The target is a molybdopterin converting factor from Gammaproteobacteria.

Target sequence: MNDDLANITLEANGALIDHLGETAEIAMGPPYTVERVRGVAAERWPAAVGLISQSACARGDALLADDDEVTDGETIVLVPPVSGG

Starting nanobody, numbered sequentially along the chain: QVQLQESGGGLVAAGGSLRLSCAASGNIDNILFVGWYRQAPGKERELVASITSRGNINYADSVKGRFTISRDNAKNTVYLAMASLKPEDTAVYYCAANVPVGDYLSDYAVPIDKYWGQGTQVTVSS

This is the structural model for those sequences.
């Protein structure tokens, strides 16, 4: 069971900080995709499900698509939408 | 419950090297991730290097090519070898370990407990 777990560090921006703090950790099983990271985060912080679902995911400066792979041990940045600008 | 003890900090001249150690004890069999973090005065804590139980390693851009994380499973110790040190590397360095706890309620995730060491000071003189 633990052999399939990946540790992903989430960096929260904007309004997400009030829910997740500046950083948070998740442990997740396969599939290791951005979509799964988003789903795990929404399950872990249900009060933020709307913000999380609308947030972009980034690796460094690069925006990620939902079907992009995430790697055990990496940091993914959650960038919530700028409401109304 | 996991206990972490850092060692190896100290004063070093710019361009020098240090090796930090993070020794783990207690219920250590399920540690998923060990990270080295640093916090300089007036700055936020930042993750600088990490290693997972599966052996995956990551570095912050500011330390890539200069710092090397490694693990000795026989000693339950994670090391941070720091080379080409700069004054801006001056900080308290902390290790932390993530332990998954509880059962899968779905095939998505399990909760994590995070355990911190006490910290070790690294000072790099110019």
């Amino acid at each position: 069971m633990n052999d399939d777990l990946a540790n992903i560090t989430l960096e929260a921006n904007g309004a997400l900080i009030d829910h997740l703090g500046e950083t948070a950790e998740i442990a997740m099983g396969p599939p290791y995709t951005v979509e799964r990271v988003r789903g795990v985060a929404a399950e872990r912080w249900p009060a933020a499900v709307g913000l999380i679902s609308q947030s972009a995911c980034a690796r460094g400066d690069a925006l990620l698509a939902d079907d992009d792979e995430v790697t055990d041990g990496e940091t993914i940045v959650l960038v919530p939408p700028v409401s109304g600008g | 419950q996991v206990q972490l003890q850092e060692s190896g900090g100290g004063l070093v001249a710019a361009g020098g090297s240090l090796r930090l150690s993070c020794a783990a004890s207690g219920n250590i069999d399920n540690i998923l991730f060990v990270g080295w973090y640093r916090q300089a005065p007036g700055k936020e804590r930042e993750l600088v290097a990490s290693i997972t139980s599966r052996g995956n390693i990551n570095y912050a851009d500011s330390v890539k090519g200069r710092f090397t994380i490694s693990r000795d499973n026989a000693k339950n110790t994670v090391y941070l070898a720091m080379a080409s040190l700069k004054p801006e590397d001056t900080a308290v360095y902390y290790c932390a370990a993530n332990v998954p706890v509880g059962d899968y309620l779905s095939d998505y995730a399990v909760p994590i407990d995070k355990y911190w060491g006490q910290g070790t000071q690294v000072t790099v003189s110019s």

All structures and outcomes are computed rather than measured, with each effect inferred by comparing predicted interfaces.

## Variant 1

Binder arginine 54 changes to alanine and asparagine 98 to glutamine. In the parent sequence (the best design so far), Arg54 in CDR2 hydrogen-bonds to target Tyr32, and Asn98 in CDR3 to target Asn7 and Glu25. The predicted hold on the target is much looser. No reliable pose emerges, and neither substitution can be blamed alone.

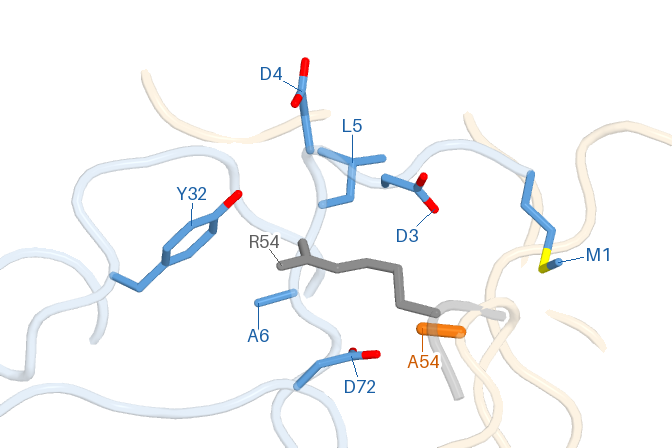
Arginine 54 to alanine near target Tyr32 and Asp72, with the old side chain gray, the new one orange and target residues blue. Here and below, any dashes link polar atoms that lie close in one sampled model; a bond that most other predictions lack is treated as absent in the text.

## Variant 2

In CDR3, tyrosine 108 changes to glycine and isoleucine 112 to arginine. Tyr108 rests against target Arg36 and Val40 and forms a backbone hydrogen bond with Gly29, while Ile112 lies along target Glu25 to Ala27. The computed change in binding is a large decrease. The complex is uncertain, but both substitutions plausibly sacrifice nonpolar packing.

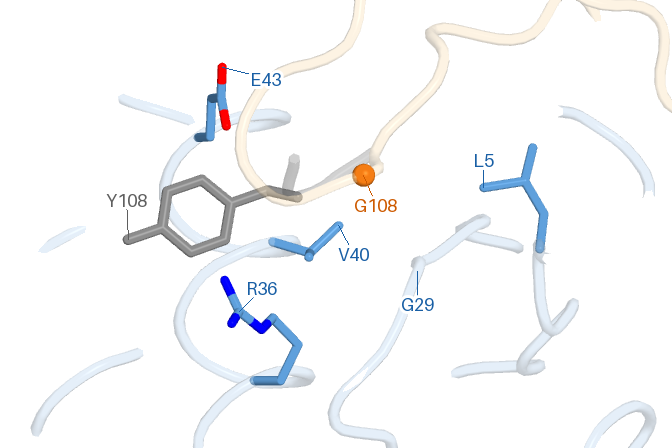
Tyrosine 108 to glycine near target Gly29, Arg36 and Val40.

## Variant 3

Arginine 54 and asparagine 58 both change to serine. These CDR2 residues hydrogen-bond to target Tyr32 and the Gly73 backbone, respectively. What follows is a predicted impairment of binding. Ser58 keeps its bond, whereas Ser54 switches to target Asp72, and binder Asn56 shifts from that residue's side chain to its backbone. The shorter side chains may fit this loop less well.

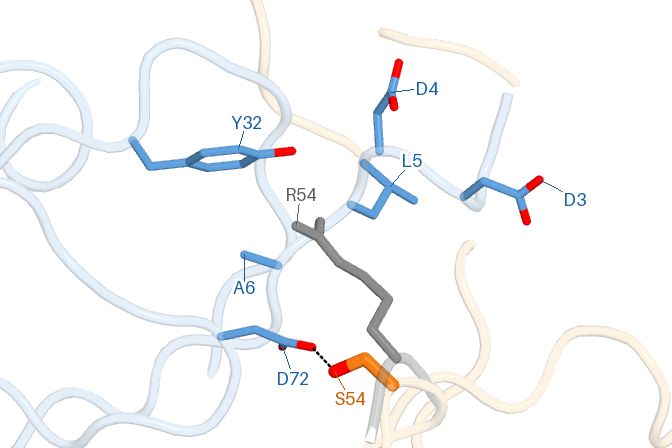
Arginine 54 to serine near target Tyr32 and Asp72.

## Variant 4

Asparagine 98 changes to glutamine and aspartate 107 to histidine. Asn98 bonds to target Asn7 and Glu25, and Asp107 in CDR3 forms a salt bridge with target Arg36. Introduced into the parent sequence, the pair loosens predicted binding. No dependable pose is found. Histidine gives up the negative charge, and the longer glutamine may misplace its amide.

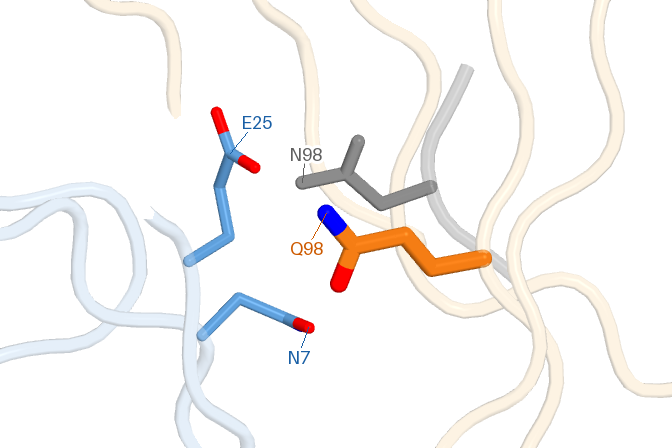
Asparagine 98 to glutamine near target Asn7 and Glu25.

## Variant 5

Proline 100 and tyrosine 108 both change to aspartate. Pro100 in CDR3 touches target Leu5, and Tyr108 lies against target Arg36 and Val40. The modelled grip is far looser, with no credible placement of the binder. Carboxylates are probably poor partners for leucine and valine, especially on an already acidic target.

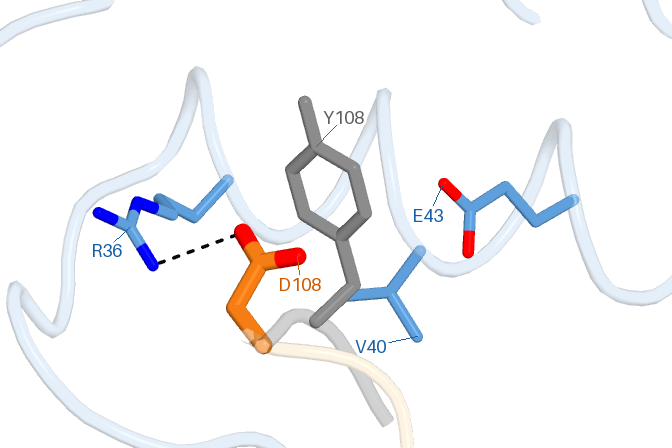
Tyrosine 108 to aspartate near target Arg36, Val40 and Glu43.

## Variant 6

Arginine 54, which hydrogen-bonds to target Tyr32, changes to leucine. Predicted binding decreases sharply, and the pose becomes uncertain. This lone substitution shows that the position matters, probably because a long, positive side chain suits the nearby target aspartates.

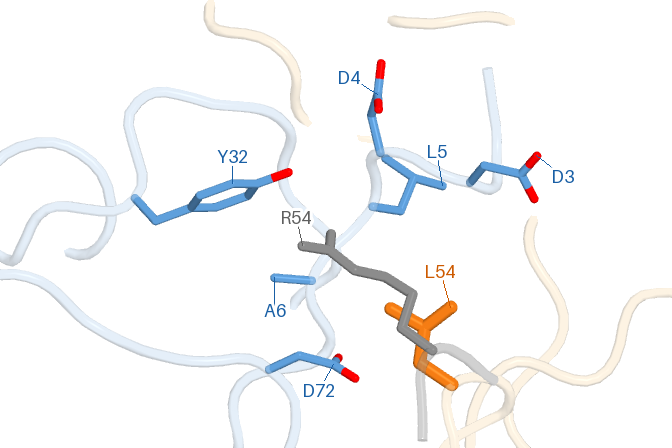
Arginine 54 to leucine near target Asp3, Tyr32 and Asp72.

## Variant 7

Serine 53 in CDR2, which has no stable target contact, changes to arginine. The expected consequence is enhanced binding, and this variant becomes the parent sequence. Arg53 hydrogen-bonds to the backbone of target Asn2, although binder Ser106 loses its bond to target Glu43. Arginine's length and charge likely help it engage the acidic N-terminal segment.

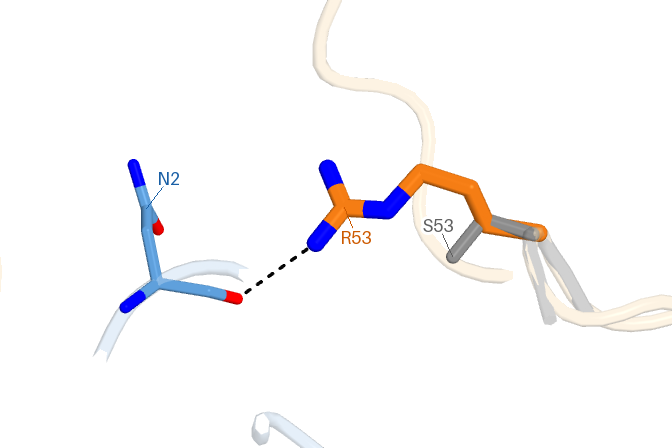
Serine 53 to arginine near target Asn2.

## Variant 8

Leucine 32 changes to histidine and asparagine 98 to tyrosine. Leu32 in CDR1 nestles against target Leu5, Asn7 and Ala27, and Asn98 bonds to target Asn7 and Glu25. Together they greatly loosen modelled binding. Without a trustworthy pose, crowding of the target strands by the new rings is only a conjecture.

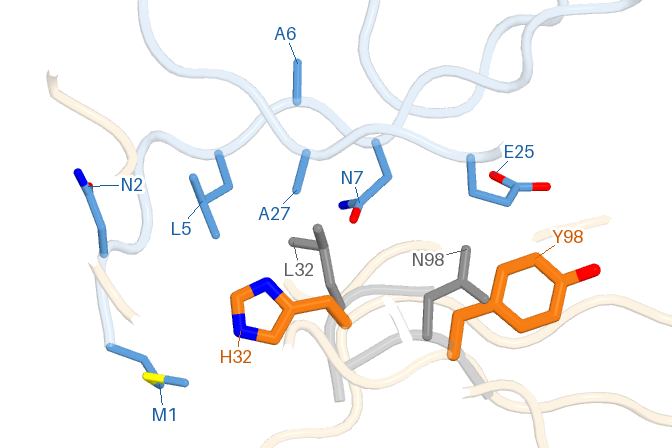
Leucine 32 to histidine and asparagine 98 to tyrosine near target Leu5, Asn7, Glu25 and Ala27.

## Variant 9

Asparagine 98 changes to lysine and leucine 105 to serine. Asn98 links target Asn7 and Glu25, while Leu105 in CDR3 only grazes target Met1. The predicted hold is much weaker, and the pose is unresolved. Lysine might complement Glu25, but the compact amide may fit better, although position 98 has not been changed alone.

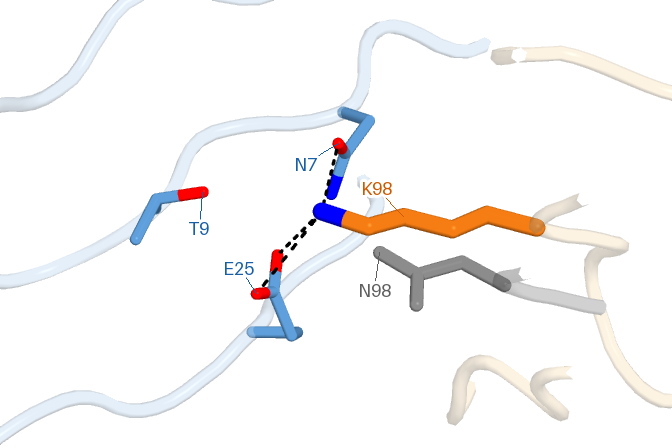
Asparagine 98 to lysine near target Asn7, Thr9 and Glu25.

## Variant 10

Phenylalanine 33 changes to leucine and leucine 105 to glutamate. Phe33 in CDR1 leans on target Asn7, and Leu105 brushes target Met1. Computed binding is essentially unchanged, and the parent sequence stays. Leu33 retains the Asn7 contact, Glu105 finds no steady partner, and binder Asn56 loses a bond to target Asp72. Neither original side chain appears essential.

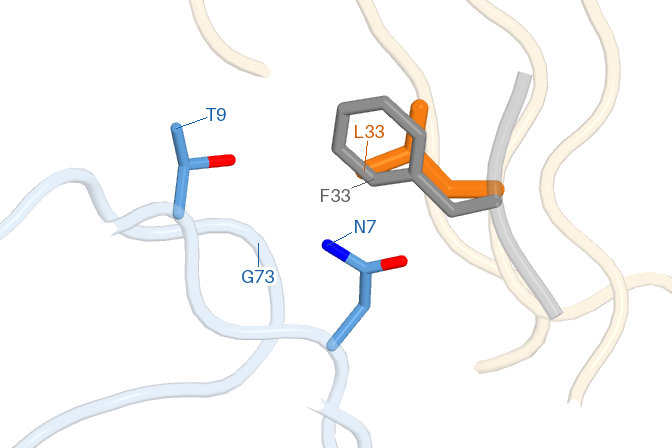
Phenylalanine 33 to leucine near target Asn7 and Thr9.

## Variant 11

In CDR3, proline 100 changes to arginine and aspartate 103 to proline. Pro100 touches target Leu5, while Asp103 has no persistent contact. The predicted result is enhanced binding, and both substitutions are carried forward.

Arg100 hydrogen-bonds to target Asn2, which also gains bonds from binder Asp29 and Asn30 and packing from Leu32. Binder Arg53 loses its bond there, and Leu32 and Ile112 shed some strand packing. A better-held target N-terminus may explain the gain. Pro103 makes no lasting contact but could contribute by stiffening the loop or removing a negative charge.

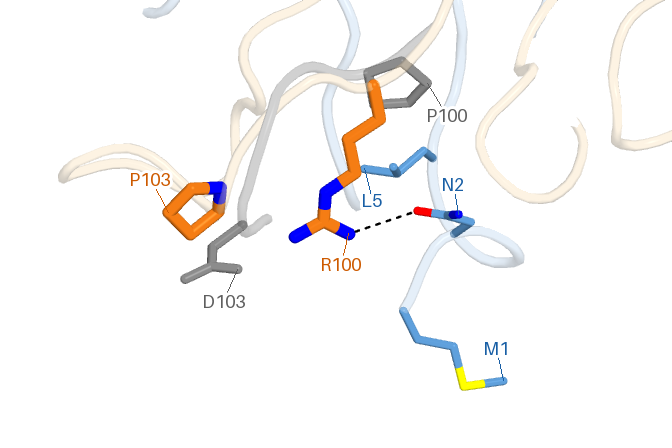
Proline 100 to arginine and aspartate 103 to proline, with target Met1, Asn2 and Leu5.

## Variant 12

Arginine 54 changes to leucine in the new parent sequence, where it bonds to the target Asp3 backbone and forms a salt bridge with Asp72. The substitution loosens predicted binding. Leu54 touches both aspartates but can neither hydrogen-bond through its side chain nor offset their charge. A new bond from binder Arg100 to the target Met1 backbone apparently does not compensate.

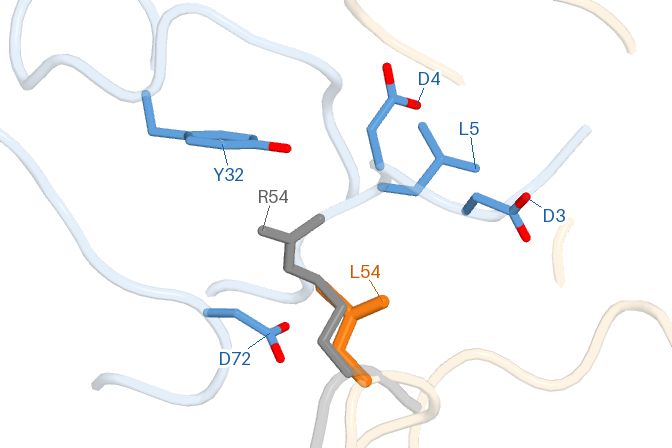
Arginine 54 to leucine near target Asp3 and Asp72.

## Variant 13

Tyrosine 108, which contacts target Arg36 and bonds backbone to backbone with Gly29, changes to glutamine. The modelled hold is looser. Gln108 only skims target Arg36 and Glu43, and the Gly29 bond disappears. Binder Ala109 also leaves target Val40, and Val110 loses its backbone bond to target Ala27. Despite contacts gained elsewhere, glutamine seems less able to seat this stretch of CDR3.

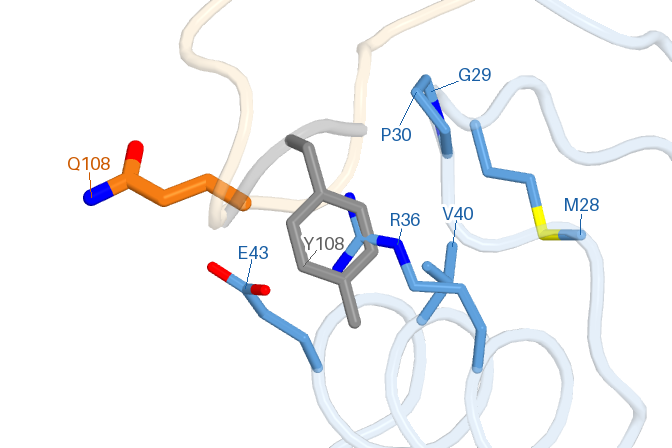
Tyrosine 108 to glutamine near target Gly29, Arg36 and Glu43.

## Variant 14

Asparagine 58 changes to aspartate and arginine 100 to threonine. They hydrogen-bond to the target Gly73 backbone and Asn2, respectively. Predicted binding shows a large decrease. Asp58 disengages, Thr100 makes only glancing contacts, and binder Asn56 loses bonding and packing with target Asp72. Threonine is probably too short, and aspartate may be repelled by Asp72.

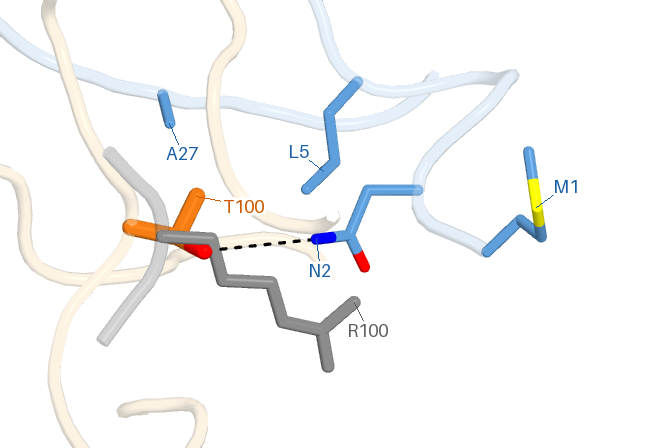
Arginine 100 to threonine near target Asn2, Leu5 and Ala27.

## Variant 15

Aspartate 107 changes to glycine and isoleucine 112 to valine. Asp107 now sits against the like-charged target Glu43, and Ile112 against target Glu25 and Ile26. Impaired binding is the computed result. Gly107 has no steady contact, and Val112 touches target Ala27 instead. Lost packing or added loop flexibility may outweigh any relief of repulsion.

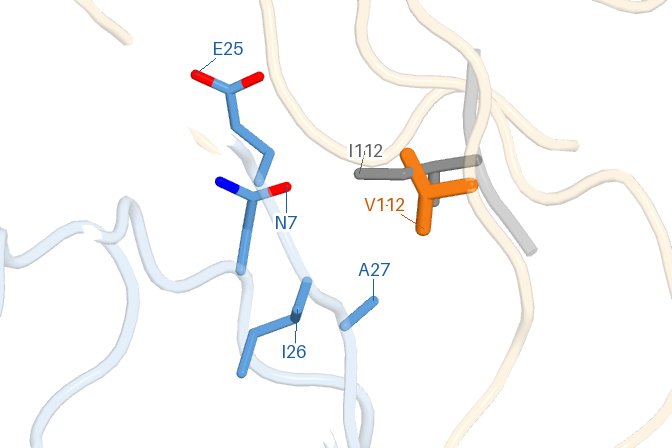
Isoleucine 112 to valine near target Glu25, Ile26 and Ala27.

## Variant 16

Aspartate 29 changes to phenylalanine and isoleucine 112 to tryptophan. Asp29 in CDR1 bonds through its backbone to target Asn2, and Ile112 rests on target Glu25 and Ile26. The pair is predicted to loosen binding severely. No convincing pose is available to explain this, though either large ring could be difficult to accommodate.

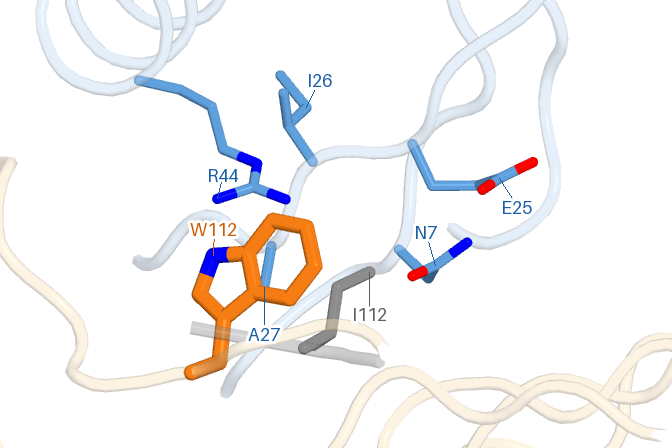
Isoleucine 112 to tryptophan near target Glu25, Ile26 and Ala27.

## Variant 17

Phenylalanine 33 changes to lysine and tyrosine 108 to methionine. Phe33 touches target Asn7, while Tyr108 contacts target Arg36 and bonds to the Gly29 backbone. The predicted hold is tighter, and both substitutions enter the parent sequence.

Lys33 keeps the Asn7 contact and adds a hydrogen bond to target Thr9 and a salt bridge with Glu25. Met108 gives up the Arg36 packing but, unlike glutamine, preserves the Gly29 bond. Target Asn7 gains contacts with binder Leu32 and Thr52 while losing its bond to Asn98, and binder Arg54 loses its salt bridge. Lysine's new polar contacts are a plausible source of the gain, but neither substitution is tested alone.

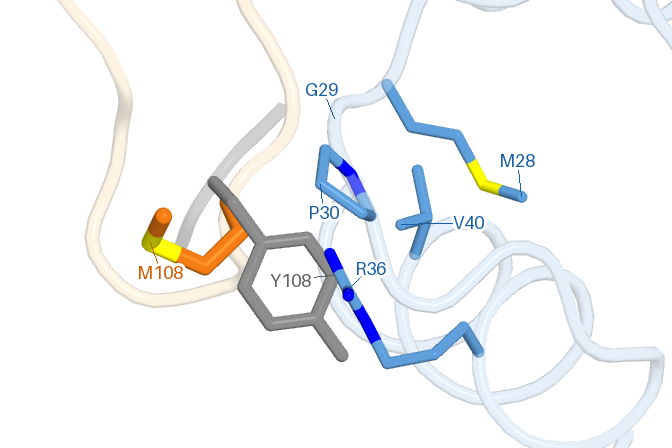
Tyrosine 108 to methionine near target Gly29, Arg36 and Val40.

## Variant 18

Asparagine 30 changes to histidine and asparagine 56 to arginine. Asn30 in CDR1 bonds to target Asn2, and Asn56 in CDR2 to the backbone and side chain of target Asp72. Computed binding falls steeply, leaving no reliable pose. Although arginine complements Asp72 in charge, these sites may need the short reach of asparagine.

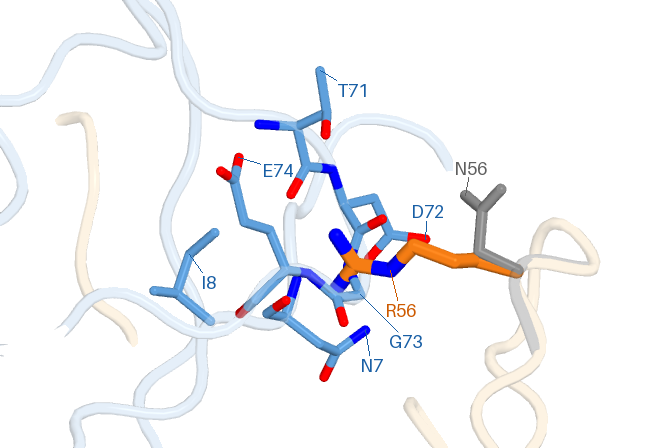
Asparagine 56 to arginine, overlaid on the parent pose, near target Asp72 and Gly73.

## Variant 19

Tyrosine 104 changes to aspartate and methionine 108 back to tyrosine. Tyr104 in CDR3 covers target Leu5, and Met108 bonds to the target Gly29 backbone. A large impairment of binding is predicted. Asp104 loses contact, and binder Asp107 and Ala109 shed packing, while Tyr108 keeps the bond and regains target Arg36. Since earlier parent sequences accommodate Tyr108, the loss of packing on Leu5 is the likelier cause.

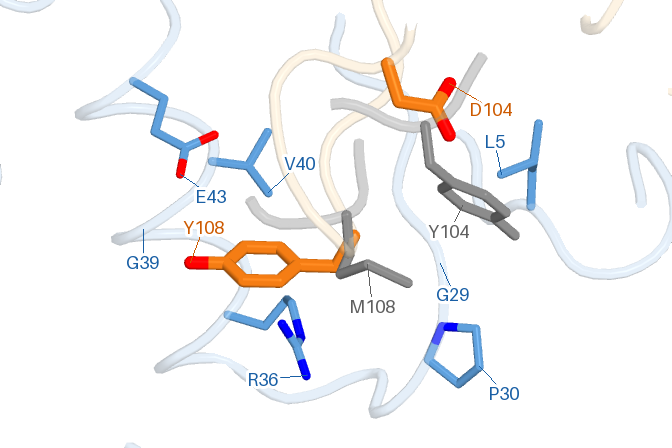
Tyrosine 104 to aspartate and methionine 108 to tyrosine near target Leu5, Gly29 and Arg36.

## Final design and target preferences

Variant 17 is the best overall, with a confidently modelled interface and far better predicted binding than the starting nanobody. It carries Lys33, Arg53, Arg100, Pro103 and Met108.

Final sequence: QVQLQESGGGLVAAGGSLRLSCAASGNIDNILKVGWYRQAPGKERELVASITRRGNINYADSVKGRFTISRDNAKNTVYLAMASLKPEDTAVYYCAANVRVGPYLSDMAVPIDKYWGQGTQVTVSS

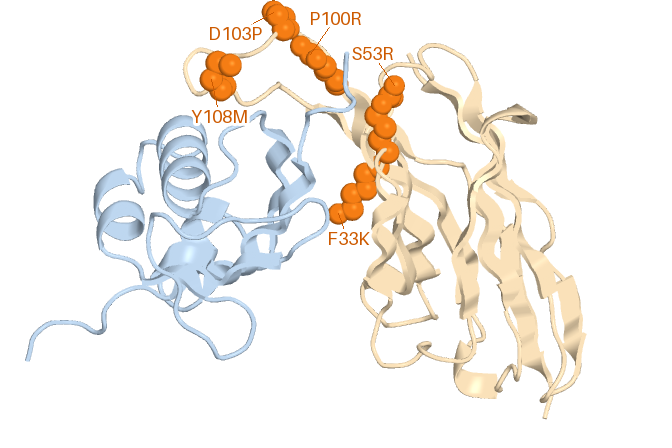
The final complex, with the target pale blue, the binder pale orange and side chains that differ from the start as orange spheres.

The predictions favor long, positive side chains facing the target's acidic and polar patches. Binder Arg53 pairs with target Asp3, Arg54 lies against Asp72, Arg100 bonds to Asn2, and Lys33 and Lys114 pair with Glu25. Only positions 53 and 54 have support from single substitutions. Positive charge is not favored everywhere, as variants placing it at binder positions 56, 98 or 112 fare poorly. Compact asparagines appear preferable at 30, 56, 58 and 98, where they hydrogen-bond to target Asn2, Asp72, Gly73 and Glu25, respectively.

The models also favor covering target Leu5 with binder Leu32, Tyr104 and Val110, and keeping isoleucine at 112. Methionine or tyrosine suits binder position 108, with CDR3 held by backbone bonds to target Gly29 and Ala27. They disfavor leucine at binder position 54 and glutamine at 108. Less certainly, because the substitutions come in pairs, they argue against aspartate at 58, 100, 104 or 108, and against bulky rings at 98 or 112.